# Mutating a nanobody against QueD

An arginine set among helical leucines marks this site on QueD, a queuosine biosynthesis protein from Sphingomonas. The binder is a 119-residue nanobody, numbered sequentially rather than by an antibody scheme. All structures and binding changes here are model predictions, not experimental observations.

Target sequence: MRVMVCGSFTATHSCVEGHPHQHEWHVTAWFDALARADARLHRAALDTLLARLDGTTLPADADWNEDIAKQIGLLCNCVKVRVWRQADRLGCEWRPPCSTASS

Starting nanobody: EVQLQESGGGLVQAGGSLRLSCAASGRTPWLDSMGWFRQAPGKEREFVAEIKLIVGPTYYADSVKGRFTISRDNAKNTVYLQMNSLKPEDTAVYYCAARLVSNLSKRYWGQGTQVTVSS

A model of the two together, with the target as the first chain:
């Protein structure tokens, strides 16, 4: 069973030599869950990470939608992450890489 | 880049307790894990404890299970090592370590804090 958890955070990134730009990222994360109690744990994990991001300045080499989605997915053990910037109408999805071991 | 600053080391009698702290700065939103290693004179650096900062378990070396507890305060980007029932063999320099989610094969290290347990 997959569960979906949503949240958002606002952070600043500096484009090269440009003014700092504050953006709101909307995050949707999907998790594999065995029971409804798992959904609360997954929500808590996402909320913890988004609270750490909120109000911060993101590193310039890790502030692209792709980087944000990937890192959220890895940190929270998501099966899928979508990030969306409504003001720009831009976003991306991330999924963990498939295991294709050659053995 | 991640910078780590340990504190809380010192001299303590056997059976006593001590709490170490490690504060992280830099790319802290993307930290995967933080933990502690120790190095006694003439020995290799050995694992003590590790905690996943968002989701995941805590890990302990067998020699410290039941006596040491690792915990975190994500709001302060800080982890703690509560060391109870200290023994002389716990005497070592204790190093904080951290890993970024982007490269789990690299550890960032603090400068270490001395813990000395006297009989």
């Amino acid at each position: 069973m997959r569960v979906m958890v949503c949240g958002s955070f606002t952070a600043t990134h500096s484009c090269v030599e440009g003014h700092p730009h504050q953006h709101e990222w909307h995050v949707t994360a999907w998790f594999d869950a065995l029971a409804r109690a798992d959904a609360r744990l997954h929500r808590a994990a996402l909320d913890t990470l988004l609270a750490r991001l909120d109000g911060t300045t993101l590193p310039a080499d890790a502030d692209w939608n792709e980087d944000i989605a990937k890192q959220i997915g890895l940190l929270c053990n998501c099966v899928k992450v979508r990030v969306w910037r409504q003001a720009d109408r831009l976003g991306c999805e991330w999924r963990p890489p498939c295991s294709t071991a050659s053995s | 880049e991640v910078q780590l600053q340990e504190s809380g080391g010192g001299l303590v009698q056997a059976g006593g307790s001590l709490r170490l702290s490690c504060a992280a700065s830099g790319r802290t939103p993307w930290l995967d894990s933080m933990g502690w290693f120790r190095q006694a004179p003439g020995k290799e650096r050995e694992f003590v404890a590790e905690i996943k900062l968002i989701v995941g378990p805590t890990y302990y070396a067998d020699s410290v299970k039941g006596r040491f507890t690792i915990s975190r305060d994500n709001a302060k980007n800080t982890v703690y090592l509560q060391m109870n029932s200290l023994k002389p063999e716990d005497t070592a320099v204790y190093y904080c370590a951290a890993r970024l989610v982007s490269n789990l094969s690299k550890r960032y290290w603090g400068q270490g804090t001395q813990v000395t347990v006297s009989s």

Mutations are always in the nanobody. Each mutant is built on and compared with the working design, the best so far.

## Mutant 1

Arginine goes in place of CDR2's Lys52, which has no steady target contact. The swap is predicted to be harmless but is not kept. Arginine hydrogen-bonds to the target's Leu74 backbone and Asn77, without a clear net gain.

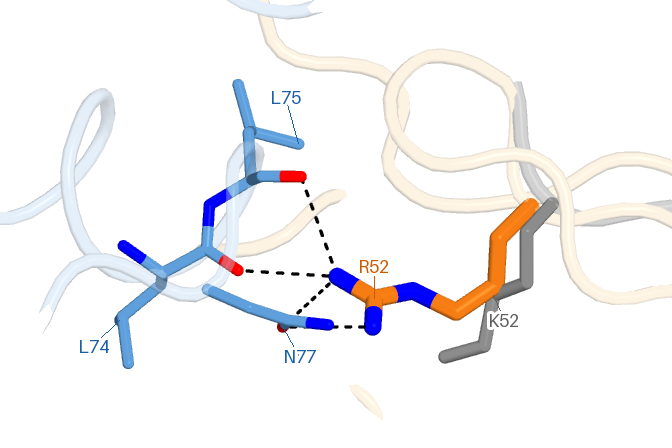
Arginine in place of Lys52 near target Leu74, Leu75 and Asn77, with the old side chain gray, the new one orange and target residues blue. Throughout, dashed lines are the polar contacts of just the one model drawn; the text counts only contacts that most of the models share.

## Mutant 2

Alanine replaces Ile54, a CDR2 residue lying against the target's Ala45, Leu49, Arg52, Leu75 and Cys76. This is predicted to be very harmful, and no reliable pose emerges. A methyl group probably cannot fill this largely hydrophobic patch.

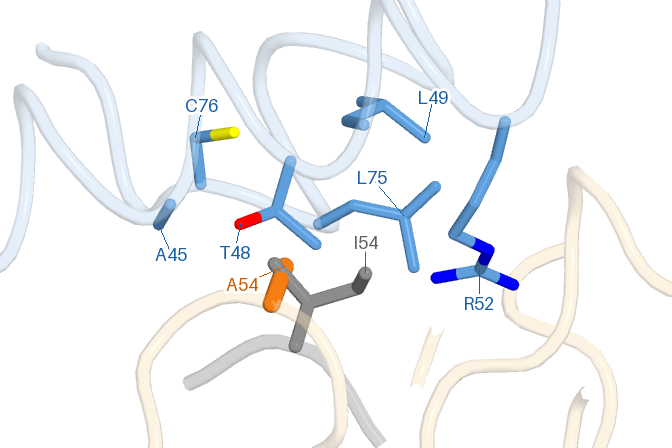
Alanine in place of Ile54, with target Leu49, Arg52 and Leu75.

## Mutant 3

This mutant has glycine in place of Pro29 and asparagine in place of both Asp32 and Leu53. Pro29 touches target Leu53 and makes a backbone hydrogen bond to target Arg52; the other two graze target Leu75 and Arg52, respectively. Together they are predicted to be very harmful. The pose becomes uncertain, and no single mutation can be blamed.

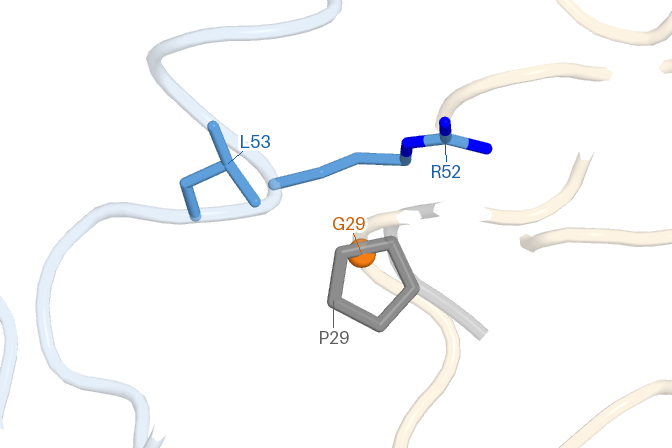
Glycine in place of Pro29, with target Arg52 and Leu53.

## Mutant 4

Threonine takes the place of Ser33, a CDR1 residue without steady target contact. It is predicted to be harmless, and the working design stays. Threonine makes no steady contact either, while framework Asn74 loses touch with target Thr48.

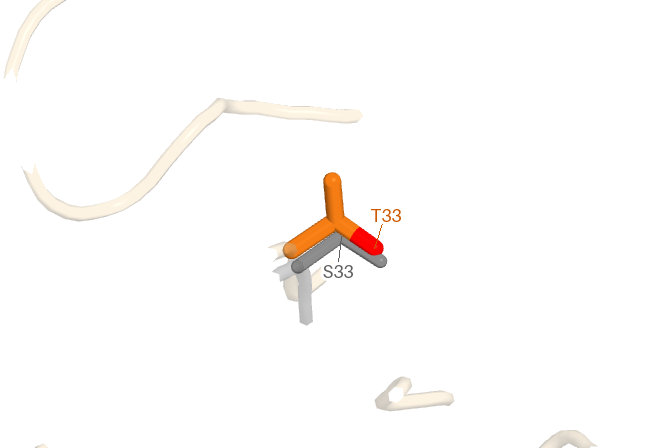
Threonine in place of Ser33, with no target residue close enough to draw.

## Mutant 5

Arginine in place of Lys52 now comes with valine in place of CDR2's Pro57 and aspartate in place of CDR3's Ser102. None of the old residues steadily contacts the target. The combination is predicted to be helpful and becomes the working design.

The new arginine hydrogen-bonds to the target's Asn77 and the backbone of Leu74 and Leu75, plausibly suiting exposed carbonyls at the helix end. Val57 makes no steady contact, and Asp102 sits near the like charge of target Asp61. In CDR1, Pro29 shifts from target Leu53 to Pro59, Trp30 reaches target Ala62, and Leu31 gains a backbone hydrogen bond to target Arg52 as Thr28 loses one. Arginine alone brought no gain, so the credit stays with the set.

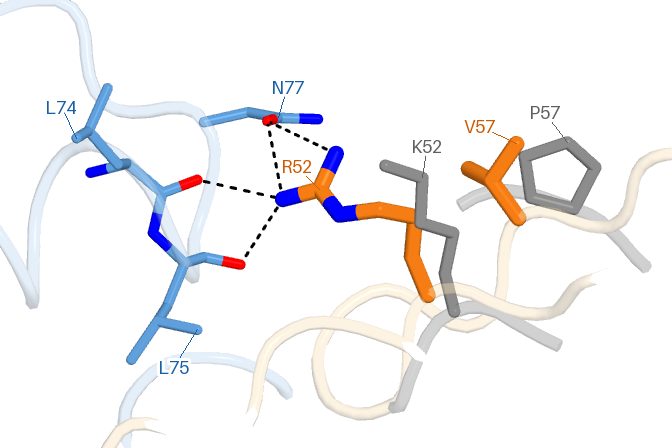
Arginine in place of Lys52 and valine in place of Pro57, with target Leu74, Leu75 and Asn77.

## Mutant 6

CDR3's Val101 rests on the target's Gln71, Leu74 and Leu75. Glutamine in its place is predicted to be harmless and is not adopted. It touches the same residues, suggesting that its methylenes can stand in for valine.

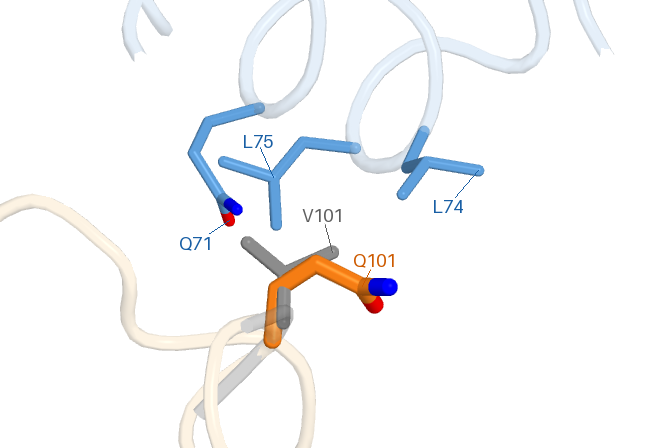
Glutamine in place of Val101, with target Gln71, Leu74 and Leu75.

## Mutant 7

Tyrosine replaces CDR2's Leu53, which only brushes target Arg52. The mutation is predicted to be harmful. The ring lies against that arginine, and the nanobody's Thr28 and Asn77 gain hydrogen bonds to it. However, Pro29 loses its own bond there and its contact with target Pro59, while Trp30 leaves target Ala62. The added bulk may unsettle CDR1.

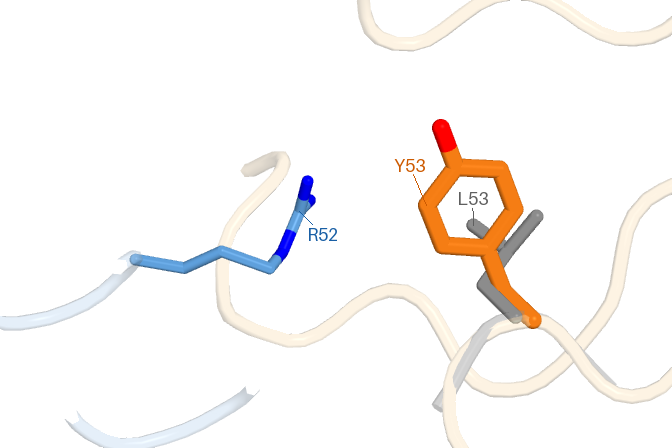
Tyrosine in place of Leu53, with target Arg52.

## Mutant 8

Serine goes in place of Ile54, now touching the target's Ala45, Thr48, Leu49, Arg52 and Leu75. It is predicted to be very harmful, leaving no dependable pose. Small and polar, serine presumably leaves the patch unfilled.

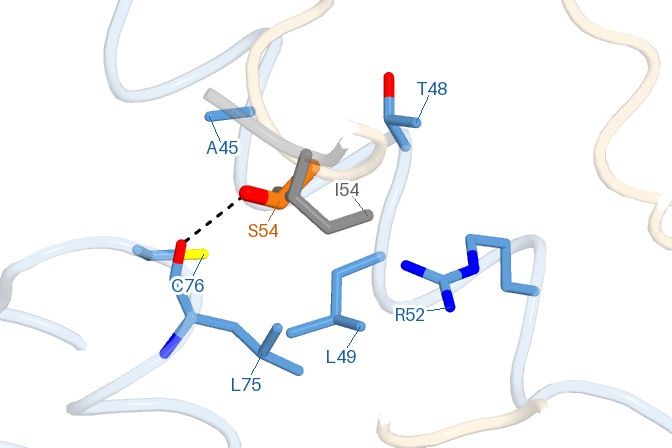
Serine in place of Ile54, with target Leu49, Arg52 and Leu75.

## Mutant 9

The nanobody's Arg52 hydrogen-bonds to the target's Leu74, Leu75 and Asn77. Tryptophan in its place is predicted to be very harmful, and the model finds no convincing complex. Since lysine is also tolerated, the position may need a flexible, positive side chain or simply lack room for a rigid ring.

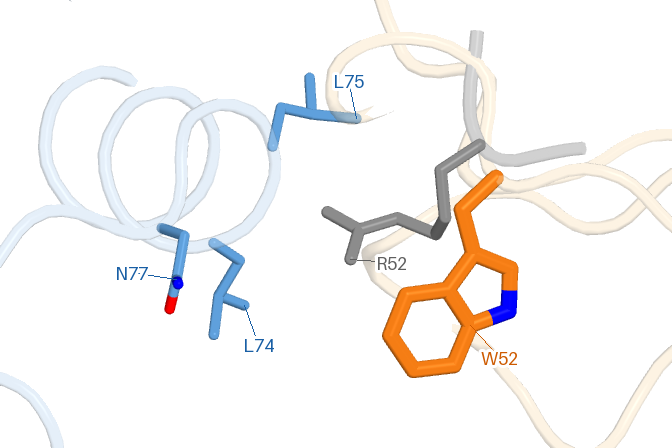
Tryptophan in place of the nanobody's Arg52, with target Leu74, Leu75 and Asn77.

## Mutant 10

Serine replaces Val55, the CDR2 residue against target Cys76. This mutant is predicted to be harmful. Serine holds no steady contact, Asp32 leaves target Leu75, and the nanobody's Arg52 loses both bonds to the target backbone. Valine's nonpolar contact may steady its neighbors.

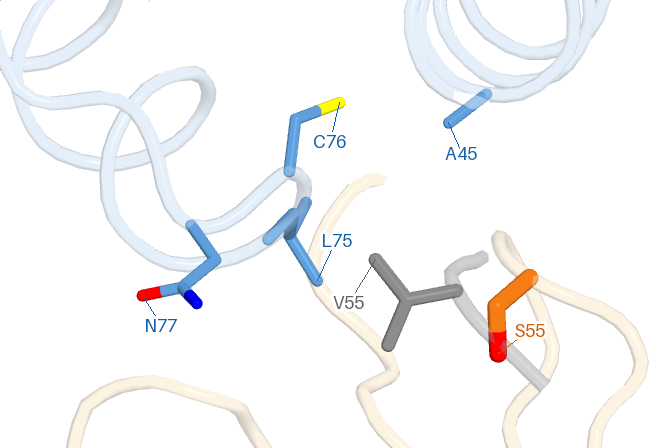
Serine in place of Val55, with target Leu75, Cys76 and Asn77.

## Mutant 11

Valine goes in place of CDR1's Asp32, which leans on target Leu75. The substitution is predicted to be very harmful, with no trustworthy pose. The contacts do not explain this, since valine should suit a leucine; aspartate may help shape the loop.

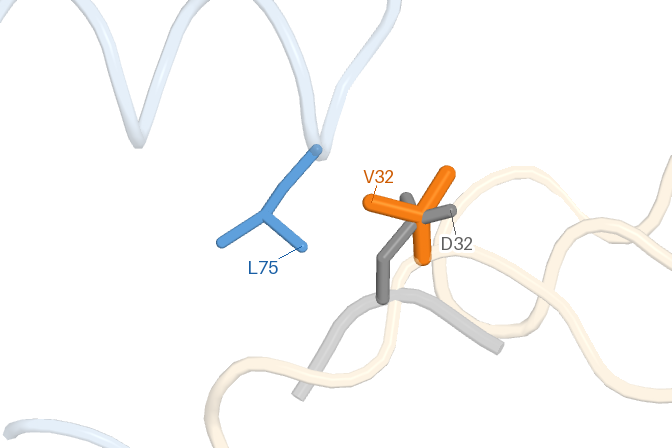
Valine in place of Asp32, with target Leu75.

## Mutant 12

CDR1's Trp30 touches the target's Leu53, Pro59, Ala62, Ile68, Gln71 and Leu75, and hydrogen-bonds to the Ala62 backbone. Lysine in its place is predicted to be very harmful. The model cannot place the nanobody reliably, probably because a thin, charged chain poorly replaces a broad ring in a greasy hollow.

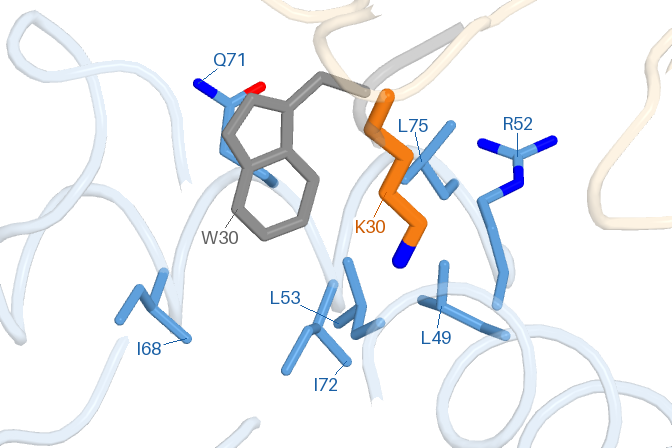
Lysine in place of Trp30, laid onto the earlier design's pose, with target Leu53, Ile68, Gln71 and Leu75.

## Mutant 13

Leucine replaces Asp102, the negative charge near target Asp61. It is predicted to be harmless and is not carried forward. Leucine meets target Lys70 and Gln71, and Thr28 regains its bond to target Arg52, but Pro29 and Trp30 lose target Pro59 and Ala62, respectively. Gains and losses may cancel.

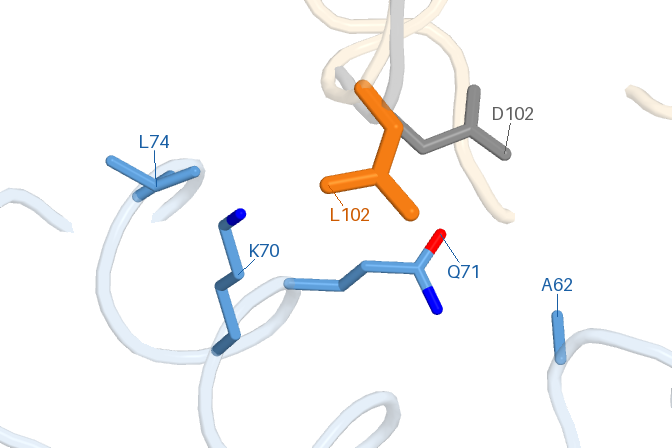
Leucine in place of Asp102, with target Lys70 and Gln71.

## Mutant 14

Here the nanobody has glutamate in place of Asp32, isoleucine in place of Arg52 and glycine in place of Asp102. The old residues respectively touch target Leu75, hydrogen-bond to target Leu74, Leu75 and Asn77, and lie near target Asp61. The trio is predicted to be very harmful and yields no credible pose. Positions 32 and 52 are both suspects, but their effects cannot be separated.

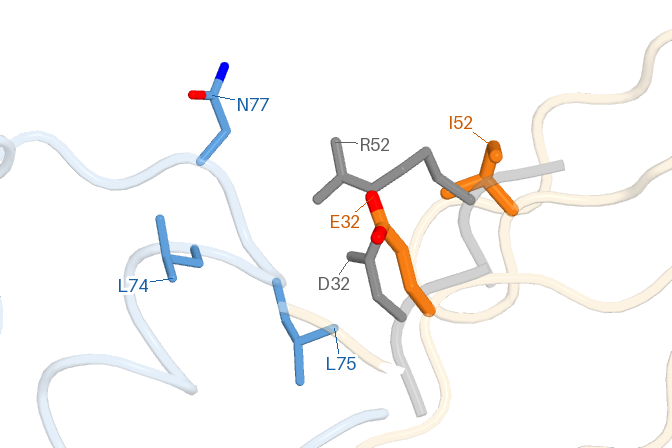
Isoleucine in place of the nanobody's Arg52 and glutamate in place of Asp32, with target Leu74, Leu75 and Asn77.

## Mutant 15

Arginine goes in place of Ile54, on the patch around target Leu49 and Leu75. It is predicted to be very harmful, and the pose is unresolved. Length evidently cannot substitute for nonpolar bulk, and target Arg52 may repel the charge.

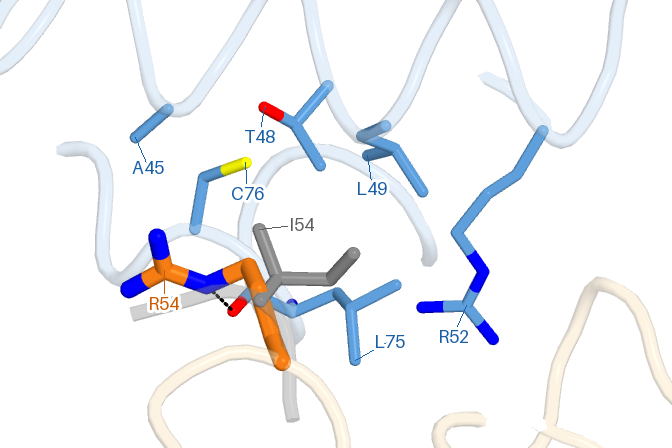
Arginine in place of Ile54, with target Leu49, Arg52 and Leu75.

## Mutant 16

Threonine again replaces Ser33, which still lacks steady target contact. In this background it is predicted to be helpful, and it joins the working design. Threonine makes no steady contact itself, but Thr28 recovers its backbone bond to target Arg52. The effect may be indirect, through CDR1's shape, although that bond also returns in mutants that gain nothing.

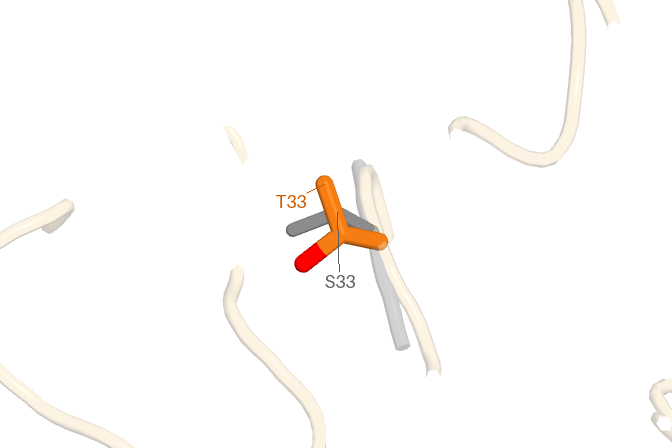
Threonine in place of Ser33, with no target residue near enough to show.

## Mutant 17

Alanine replaces Pro29, which touches target Pro59 and bonds through its backbone to target Arg52. The change is predicted to be helpful and is kept. Alanine preserves both contacts, while Trp30 loses its packing against target Ala62. The contacts do not explain the gain; perhaps the loop settles more easily without proline's ring.

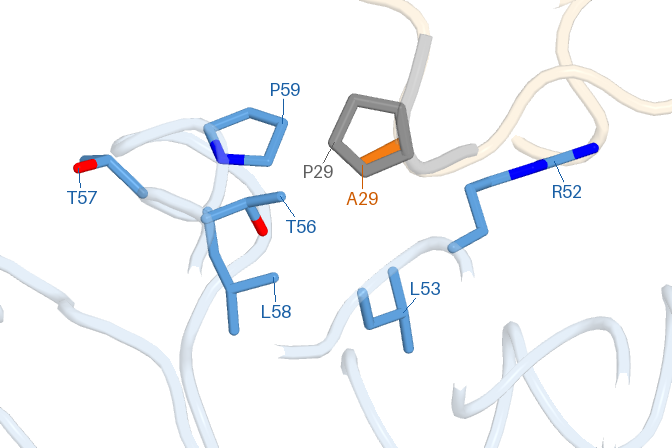
Alanine in place of Pro29, with target Arg52, Leu53 and Pro59.

## What this target wants

Mutant 17 is the best overall, with a confidently modelled interface and far better predicted binding than the start. It carries Ala29, Thr33, Arg52, Val57 and Asp102.

Final nanobody: EVQLQESGGGLVQAGGSLRLSCAASGRTAWLDTMGWFRQAPGKEREFVAEIRLIVGVTYYADSVKGRFTISRDNAKNTVYLQMNSLKPEDTAVYYCAARLVDNLSKRYWGQGTQVTVSS

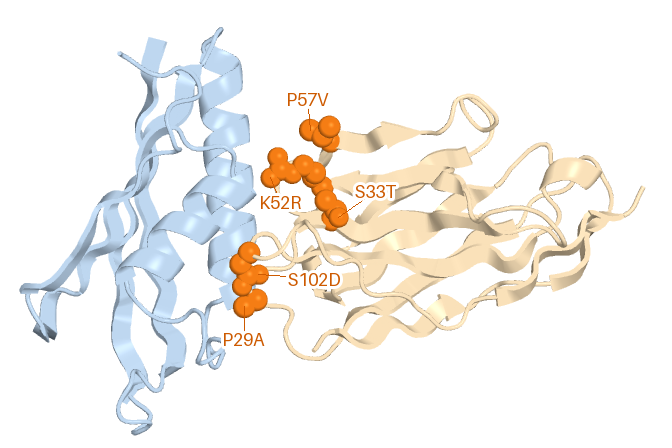
The final complex, with the target pale blue, the nanobody pale orange and side chains that differ from the start as orange spheres.

The predictions favor two hydrophobic anchors flanking target Leu75: the broad ring of Trp30 and the branched side chain of Ile54. Beside them, they favor nonpolar Val55 against target Cys76, aspartate at nanobody position 32, and a flexible, positive residue at position 52, where arginine reaches the helix end.

In the final model, the backbone of nanobody residues 28, 29 and 31 holds target Arg52, while Arg27 forms a salt bridge with target Asp61. Alanine at 29 and threonine at 33 are favored in this background. Positions 101 and 102 accept both polar and nonpolar side chains.

The predictions argue against lysine at nanobody position 30, small or charged residues at 54, serine at 55, valine at 32, and bulky aromatic rings at 52 or 53.